# Fitting a minibinder to a bacterial GTPase

The starting design is a helical minibinder of 74 residues that sits against a GTPase from Oxalobacteraceae. All structures and outcomes here are computed rather than measured, so every verdict on binding is a prediction from a modeled interface.

The target, possibly one domain of a larger protein: MTTATLVTGGTAASREAAIHSLLDSSATAVILEGLPDGHPLLDTSAFPSLQLSRIAPGCLCCTGNLVMRVTLNRLLRTRPERLYIGVASDEHLPALRTFLQSAPYDRLLTLTDDVELT

The starting binder: SDFLEELSPEADVLLIARFMKENREMFREKAKKGGLSLARQLPLSPDEKEKMKSYFREQGDDEGLELFKKVFEN

Structure prediction before any mutation:
């Protein structure tokens, strides 16, 4: 069972920084929506046990569900203990929660309270 | 506890194929524009690509096969 946390608000950089500060020794997967503003803090060369996927902004309504669904499936196959998802827009948060709480993910992960950035 | 079968690479093939059929016009447009953005965001292994092509062949979906090649193999 994977513990999943949505990281919302702020900027792409601040969401990445928040996730970076939350990393520990647990097997962790991260999905980041949005482009970094400079040198990314999360880098698999610095965190070799980290699984990281960056989803470009701009096509979430058209292809984003496809990319998100396949990306999530690929990450969950490794059975990480922890999942962080950096979400660029709060407009789609209710749909994302419903998606994550629906089959098959409702039996693969448990959502925590969001980490909301200002 | 065997929900990993729903996450198999074979399930990914079916998910992508169904999405392409349900969103046919969107994929027609992506094929005209080269399609490289989606292939970069969703890289497929050679085995996954062959499974996708076999799916469209078995369904008799010639357009689906051509769109798949244009979007994911180029």
């Amino acid at each position: 069972m994977t513990t999943a946390t949505l990281v919302t608000g702020g900027t792409a950089a601040s969401r990445e920084a928040a996730i970076h500060s939350l990393l520990d020794s647990s097997a962790t997967a991260v999905i980041l929506e949005g482009l970094p503003d400079g040198h990314p803090l999360l880098d698999t060369s610095a965190f070799p046990s980290l699984q990281l996927s960056r989803i470009a902004p701009g096509c979430l309504c058209c292809t984003g569900n496809l990319v998100m669904r396949v990306t999530l499936n690929r990450l969950l196959r490794t059975r990480p203990e922890r999942l962080y998802i950096g979400v660029a827009s709060d407009e789609h948060l209710p749909a994302l929660r419903t998606f994550l709480q629906s089959a098959p993910y409702d039996r693969l992960l448990t959502l925590t309270d969001d980490v909301e950035l200002t | 506890s065997d929900f990993l079968e729903e996450l198999s690479p074979e399930a990914d093939v079916l998910l992508i194929a169904r999405f392409m059929k349900e969103n046919r016009e969107m994929f027609r447009e992506k094929a005209k524009k080269g399609g490289l953005s989606l292939a970069r965001q969703l890289p497929l292994s050679p085995d996954e690509k062959e499974k996708m092509k076999s799916y469209f062949r078995e369904q008799g979906d010639d357009e689906g096969l051509e769109l798949f090649k244009k979007v994911f193999e180029n």

Much of the interface follows a target helix that carries hydrophobic L66, V67 and V70, then polar N73 and positively charged R74 and R77. The binder covers the hydrophobic stretch with I16, F19 and L42, while its D12 and E48 form salt bridges with target R77 and R74, respectively. From the binder's first helix, F3 and L7 reach target L108.

Each candidate makes a replacement in the working design, meaning the best design so far, and is compared with it.

## Around the target's arginines

The first candidate, L44W, puts tryptophan in a binder loop where leucine only grazes target R74. It is predicted to bind worse. The tryptophan also just grazes that arginine, so the contacts do not explain the loss.

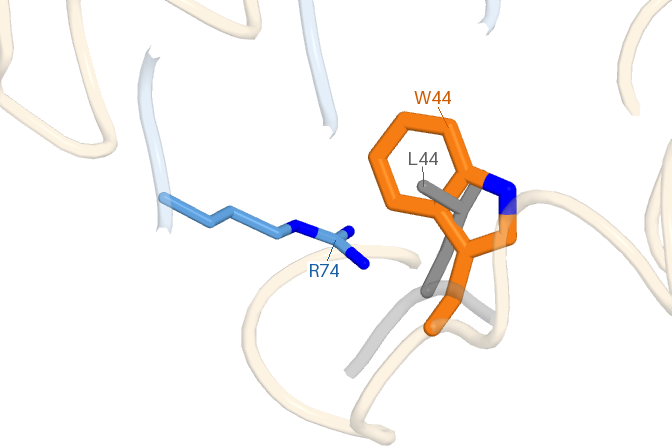
L44W beside target R74, with the old side chain in gray, the new one in orange and the target in blue. Throughout, dashed lines are the polar contacts of just the one model drawn; the text goes by what most predictions agree on, which may be fewer bonds.

L4E changes a leucine in the binder's first helix that brushes target R77 and R79. The replacement is predicted to be harmless but brings no gain, so leucine stays. Glutamate forms a salt bridge with target R79, which may be worth little where water competes for both charges.

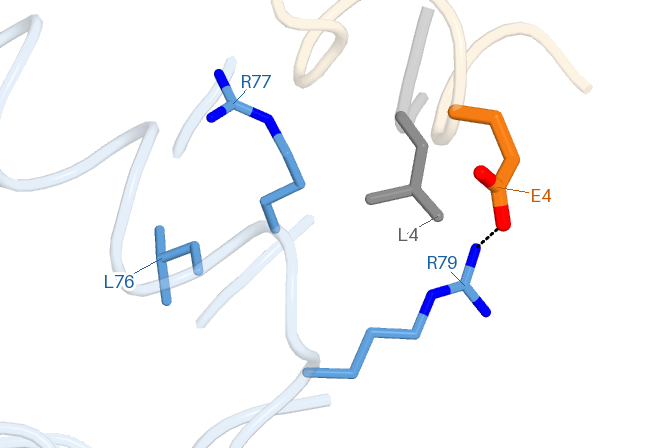
L4E with target L76, R77 and R79.

One turn along, L7F replaces a leucine that rests against target N73, L76 and L108 and makes a backbone hydrogen bond to R77. The candidate performs about the same in silico and is set aside. Phenylalanine keeps the hydrogen bond and trades packing against target L76 for R77, apparently an even exchange.

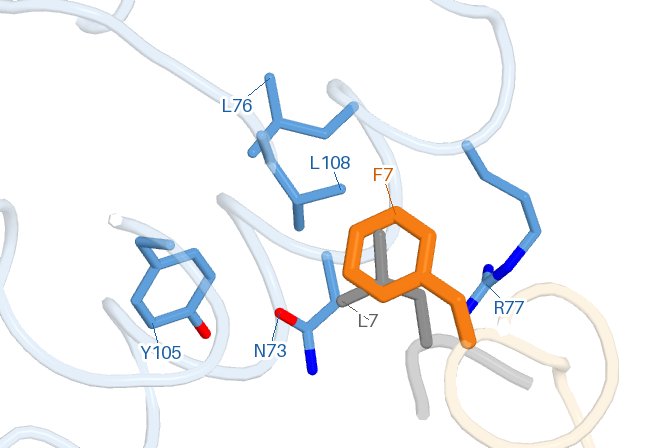
L7F among target N73, L76, R77, Y105 and L108.

In the binder's second helix, D12Y replaces the aspartate paired with target R77. This candidate is predicted to bind much worse. Tyrosine lies against target V70 and R74, and the salt bridge is gone. A bulky ring is probably a poor substitute for a compact polar group here.

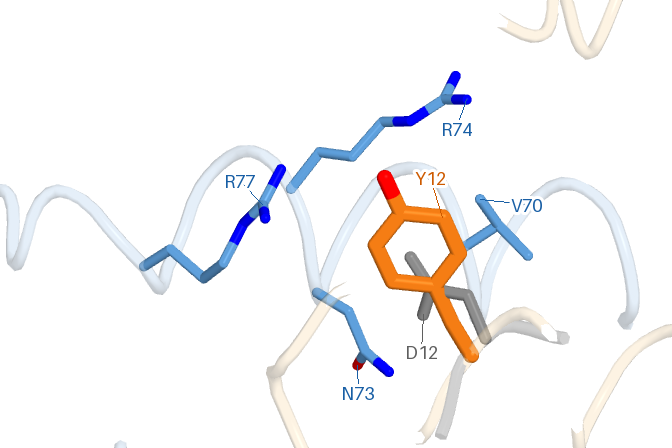
D12Y with target V70, N73, R74 and R77.

L7I swaps the leucine touching target N73, L76 and L108 for its isomer. It outperforms the starting design in silico and becomes the working design. Isoleucine retains those contacts and the backbone hydrogen bond to target R77, and also packs against that arginine. Its shape seems to let it reach R77 without giving up L76, as phenylalanine had to.

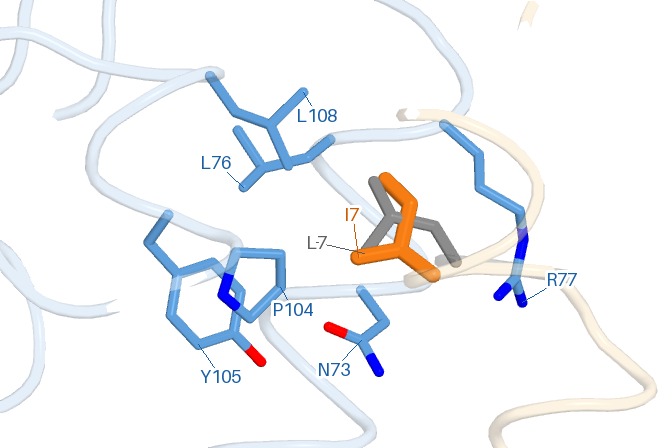
L7I among target N73, L76, R77, P104, Y105 and L108.

## Along the target helix

E48W, in the binder's fifth helix, replaces the glutamate that bridges to target R74. It is predicted to be very harmful. Tryptophan finds no lasting contact, and packing shifts around target L66, V67 and V70. Losing the charge pair is the likeliest cause, perhaps compounded by the ring's bulk.

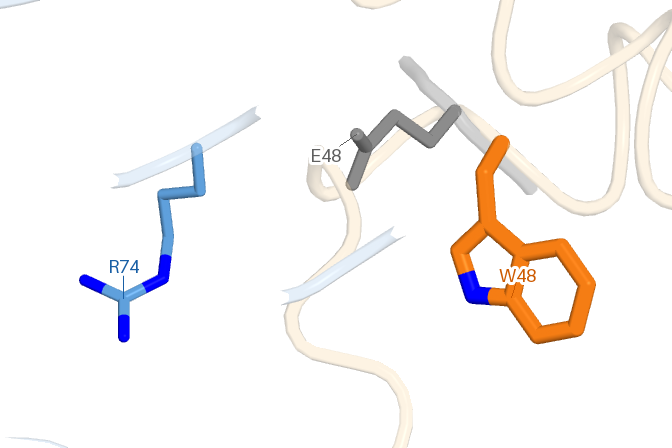
E48W near target R74.

I16E puts a carboxylate where the binder's isoleucine meets target L66 and V70. The candidate underperforms by a wide margin in silico. The model cannot place it on the target with confidence, so there are no new contacts to read. A plausible reason is the cost of stripping water from a charge to bury it against hydrocarbon.

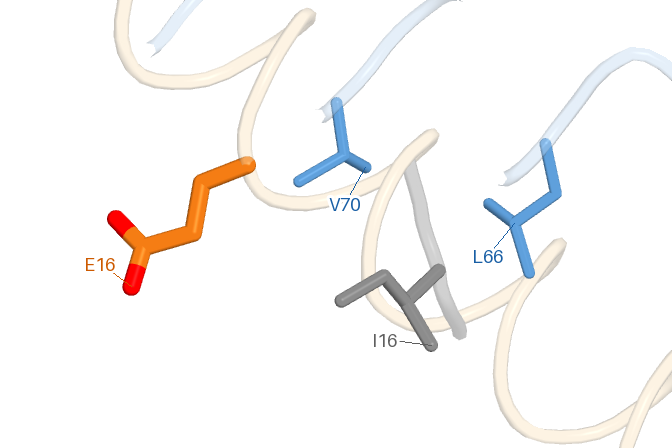
I16E laid onto the earlier design's pose, with target L66 and V70.

At the start of the binder's second helix, P9S replaces a proline that leans on target R77. Predicted binding hardly moves, and proline stays. Serine only skims the arginine, while binder L4 settles against target R79, possibly making up the difference.

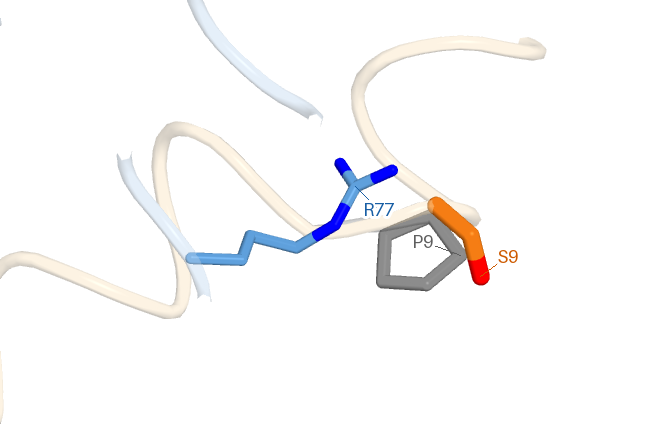
P9S beside target R77.

L42R changes the binder loop leucine that covers target L66 and V70. It is predicted to bind far worse. Arginine gives up that packing and makes a backbone hydrogen bond to target R74. Among other shifts, binder E48 switches its salt bridge from target R74 to R77. A long, charged side chain appears ill suited to a hydrophobic patch flanked by arginines.

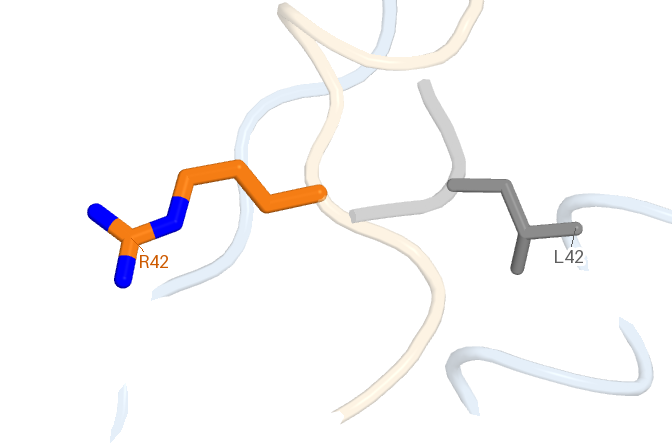
L42R, with the old binder laid onto the new pose and no target residue close enough to draw.

## The rim and the middle of the interface

L4E comes up again, now alongside binder I7, with the old leucine lightly touching target R79. The replacement is predicted to be neutral and is not kept. This time glutamate has no stable partner, which suggests that its earlier salt bridge is marginal.

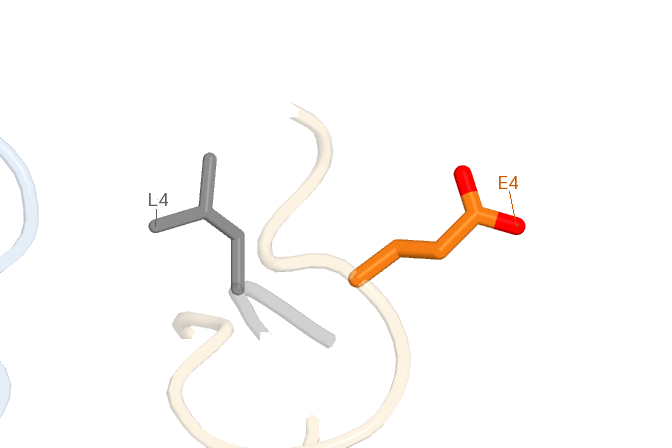
L4E, with the old binder laid onto the new pose and no target residue within drawing range.

D12Q replaces an aspartate that, in the working design, touches target V70, hydrogen bonds to N73 and pairs with R77. The two designs are about level in silico, so aspartate stays. Glutamine still touches target V70 and makes a hydrogen bond to R77. A neutral polar group can evidently stand in for the negative charge.

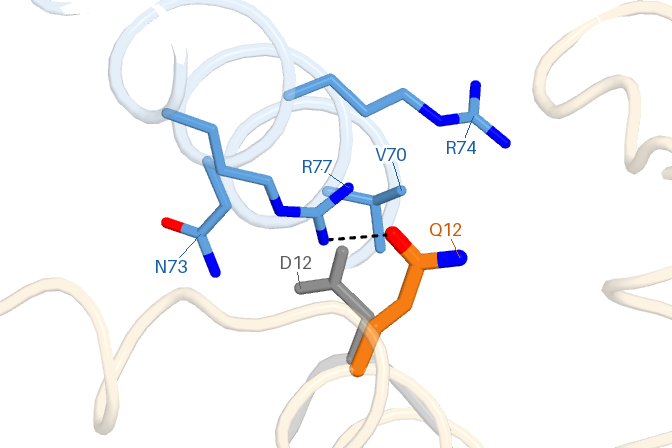
D12Q with target V70, N73, R74 and R77.

F19L removes the binder's aromatic ring from its place against target G64 and L66. It is predicted to be harmless, though not enough of a gain to adopt. Leucine reaches the same residues, so the ring seems dispensable. Elsewhere, binder L4 and F27 gain packing, while binder R18 comes close to the like-charged target R69.

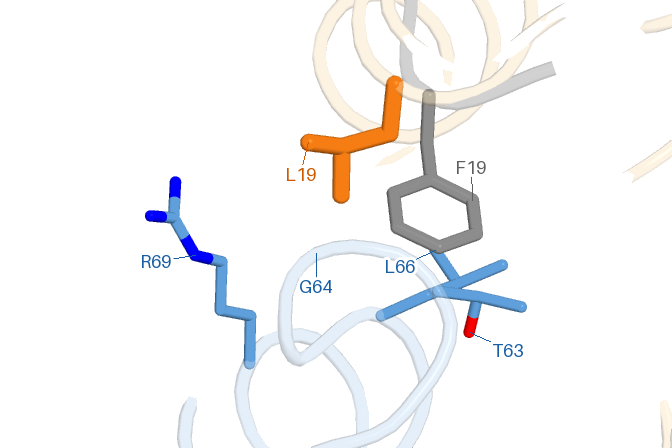
F19L with target T63, G64, L66 and R69.

L42N puts a small amide in place of the leucine over target L66 and V70. The candidate underperforms badly in silico. Asparagine still makes contact, now with target V67 and V70, but offers less nonpolar surface. Together with the arginine result, this suggests that the site needs a hydrophobic side chain, and that similar size is not enough.

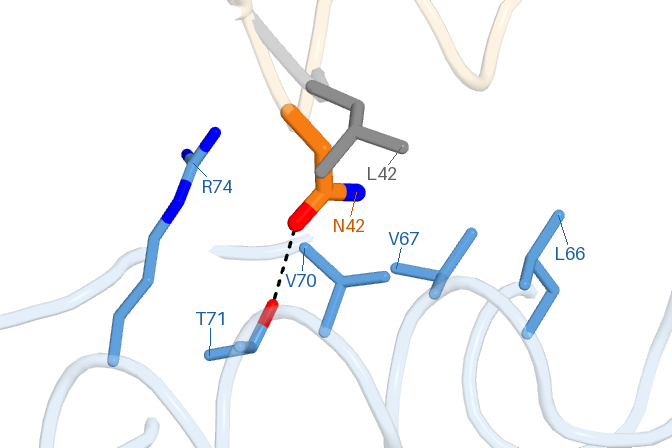
L42N among target L66, V67, V70, T71 and R74.

## The binder's first and second helices

I7D introduces an acid where isoleucine nestles among target N73, L76, R77 and L108. It is predicted to bind worse. Aspartate forms a salt bridge with target R77 but loses the other neighbors. Binder E6 also loses its packing against target P104 and its salt bridge to R107. The new charge pairing, including a bridge from binder D12 to target R74, apparently cannot repay those losses.

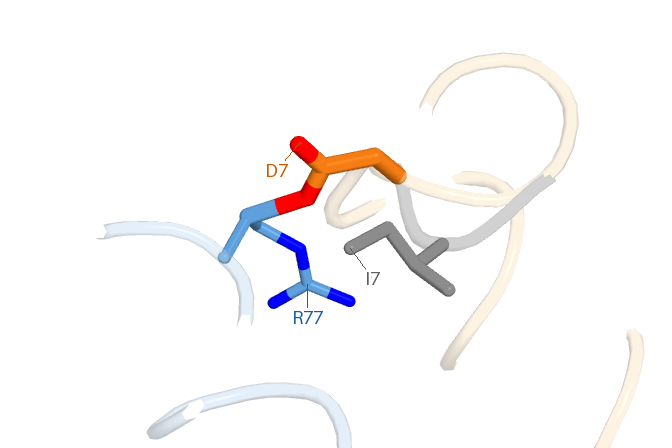
I7D and target R77, with the old binder laid onto the new pose.

F19Y adds a hydroxyl to the ring lying against target G64 and L66. Predicted binding is essentially unchanged, and phenylalanine remains. Tyrosine keeps the contact with target L66 and hydrogen bonds to the backbone of T63. All the side chains tried here cover L66, which may be what matters.

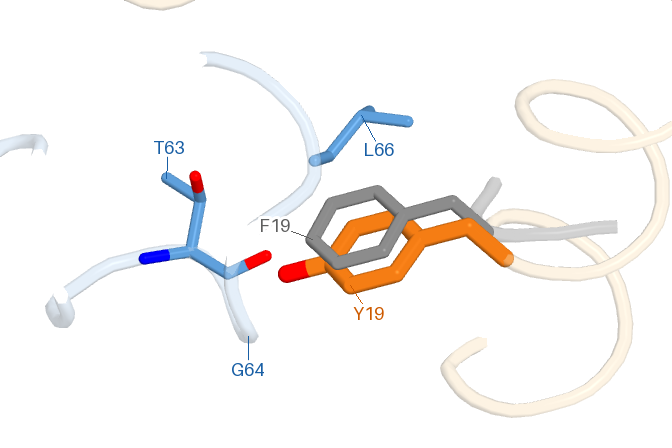
F19Y with target T63, G64 and L66.

I7T puts a smaller, polar residue in place of the isoleucine spanning target N73, L76, R77 and L108. The replacement is predicted to be harmful. Threonine keeps the backbone hydrogen bond to target R77 but packs only against N73. Both side chains branch at the beta carbon, so isoleucine's advantage probably depends on hydrophobic reach as well as shape.

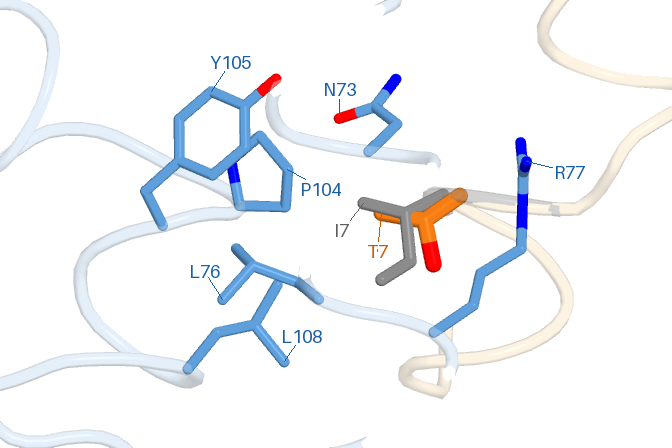
I7T among target N73, L76, R77, P104, Y105 and L108.

## Polar positions on the binder's fifth and second helices

E48R reverses the charge of the glutamate paired with target R74. This candidate underperforms the working design in silico. The new arginine has no consistent contact, and hydrogen bonds from binder D12 to target N73 and from the binder's P43 backbone to target R74 disappear. As with tryptophan, the missing salt bridge is the likely problem.

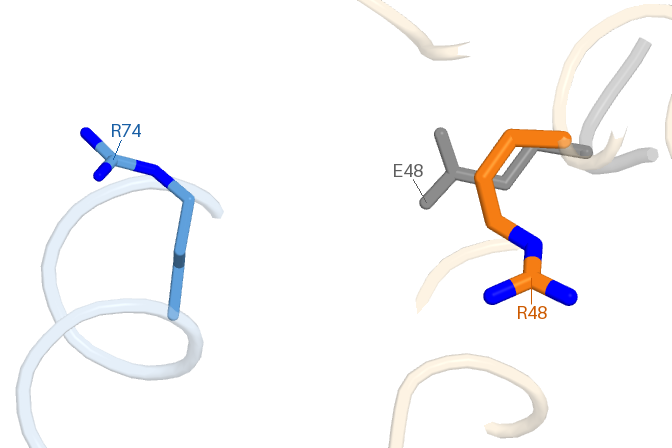
E48R near target R74.

K53R exchanges one positive side chain for another at a binder position with no regular target contact. It is predicted to make little difference, so lysine stays. Arginine finds no partner either. Binder I7 picks up target P104 while binder F3 loses target L108, shifts that may cancel.

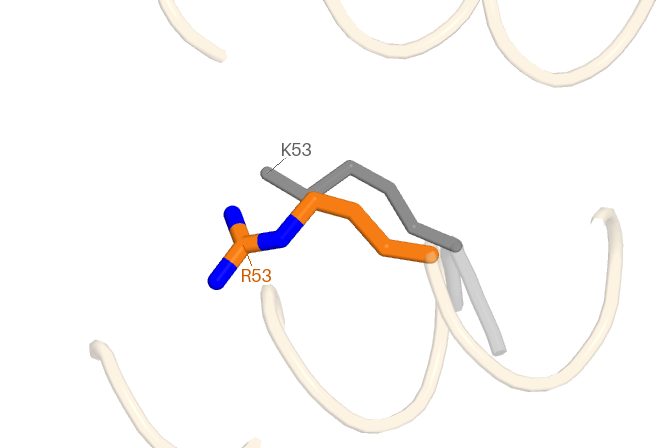
K53R, with no target residue near enough to draw.

D12N converts to an amide the aspartate that touches target V70, hydrogen bonds to N73 and bridges to R77. It is predicted to be helpful and joins I7 in the working design. Asparagine gives up the salt bridge, but packs against target V70 and N73 and hydrogen bonds to both N73 and the V70 backbone. Unlike aspartate, an amide can donate a hydrogen bond to a backbone carbonyl. That may explain the gain, with the longer glutamine less well placed to do the same. Elsewhere, binder I16 loses contact with target L66, and binder F19 with target G64.

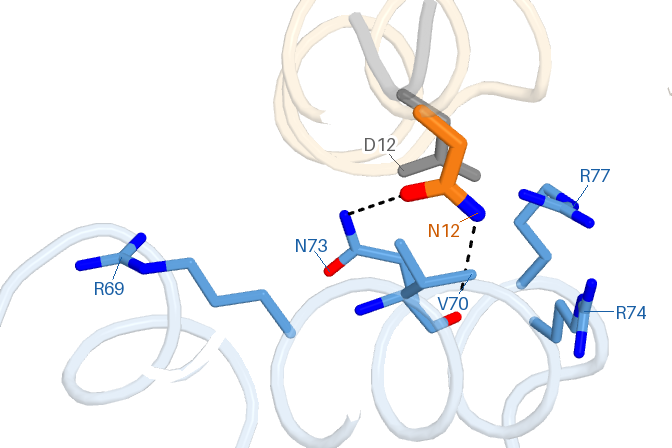
D12N among target R69, V70, N73, R74 and R77.

## The whole interface

The best design overall carries L7I/D12N. It is predicted to bind far better than the starting design, and its interface is modeled with confidence.

Its sequence: SDFLEEISPEANVLLIARFMKENREMFREKAKKGGLSLARQLPLSPDEKEKMKSYFREQGDDEGLELFKKVFEN

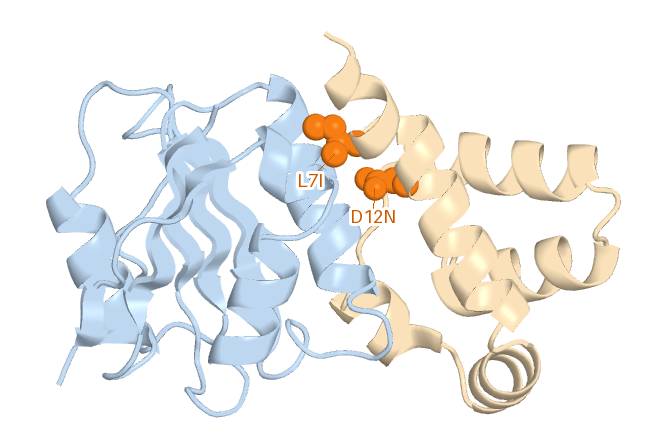
The final complex, with the target in pale blue, the binder in pale orange and the L7I/D12N side chains as orange spheres.

## What this target wants from a binder

The predictions favor hydrophobic cover for target L66, V67 and V70, supplied by binder I16 and L42. Binder position 19, beside target L66, is more forgiving and accepts phenylalanine, leucine or tyrosine.

At binder position 7, they favor a sizable hydrophobic side chain that spans target N73, L76, R77 and L108. Isoleucine does best among those tried, with leucine and phenylalanine behind it.

The polar positions have different needs. Binder position 12 does best with asparagine, a short amide that hydrogen bonds to target N73 and the V70 backbone. Binder position 48 favors glutamate, paired with target R74. The replacements tried at binder positions 4, 9 and 53 make little predicted difference.

The predictions argue against charged or polar replacements at binder positions 16 and 42, small polar residues at 7, bulky rings at 12 and 44, and removal of the acid at 48. Although this site is rich in arginine, adding acids brings no predicted gain. The models favor keeping the hydrophobic patches covered and fitting each polar group to a particular partner.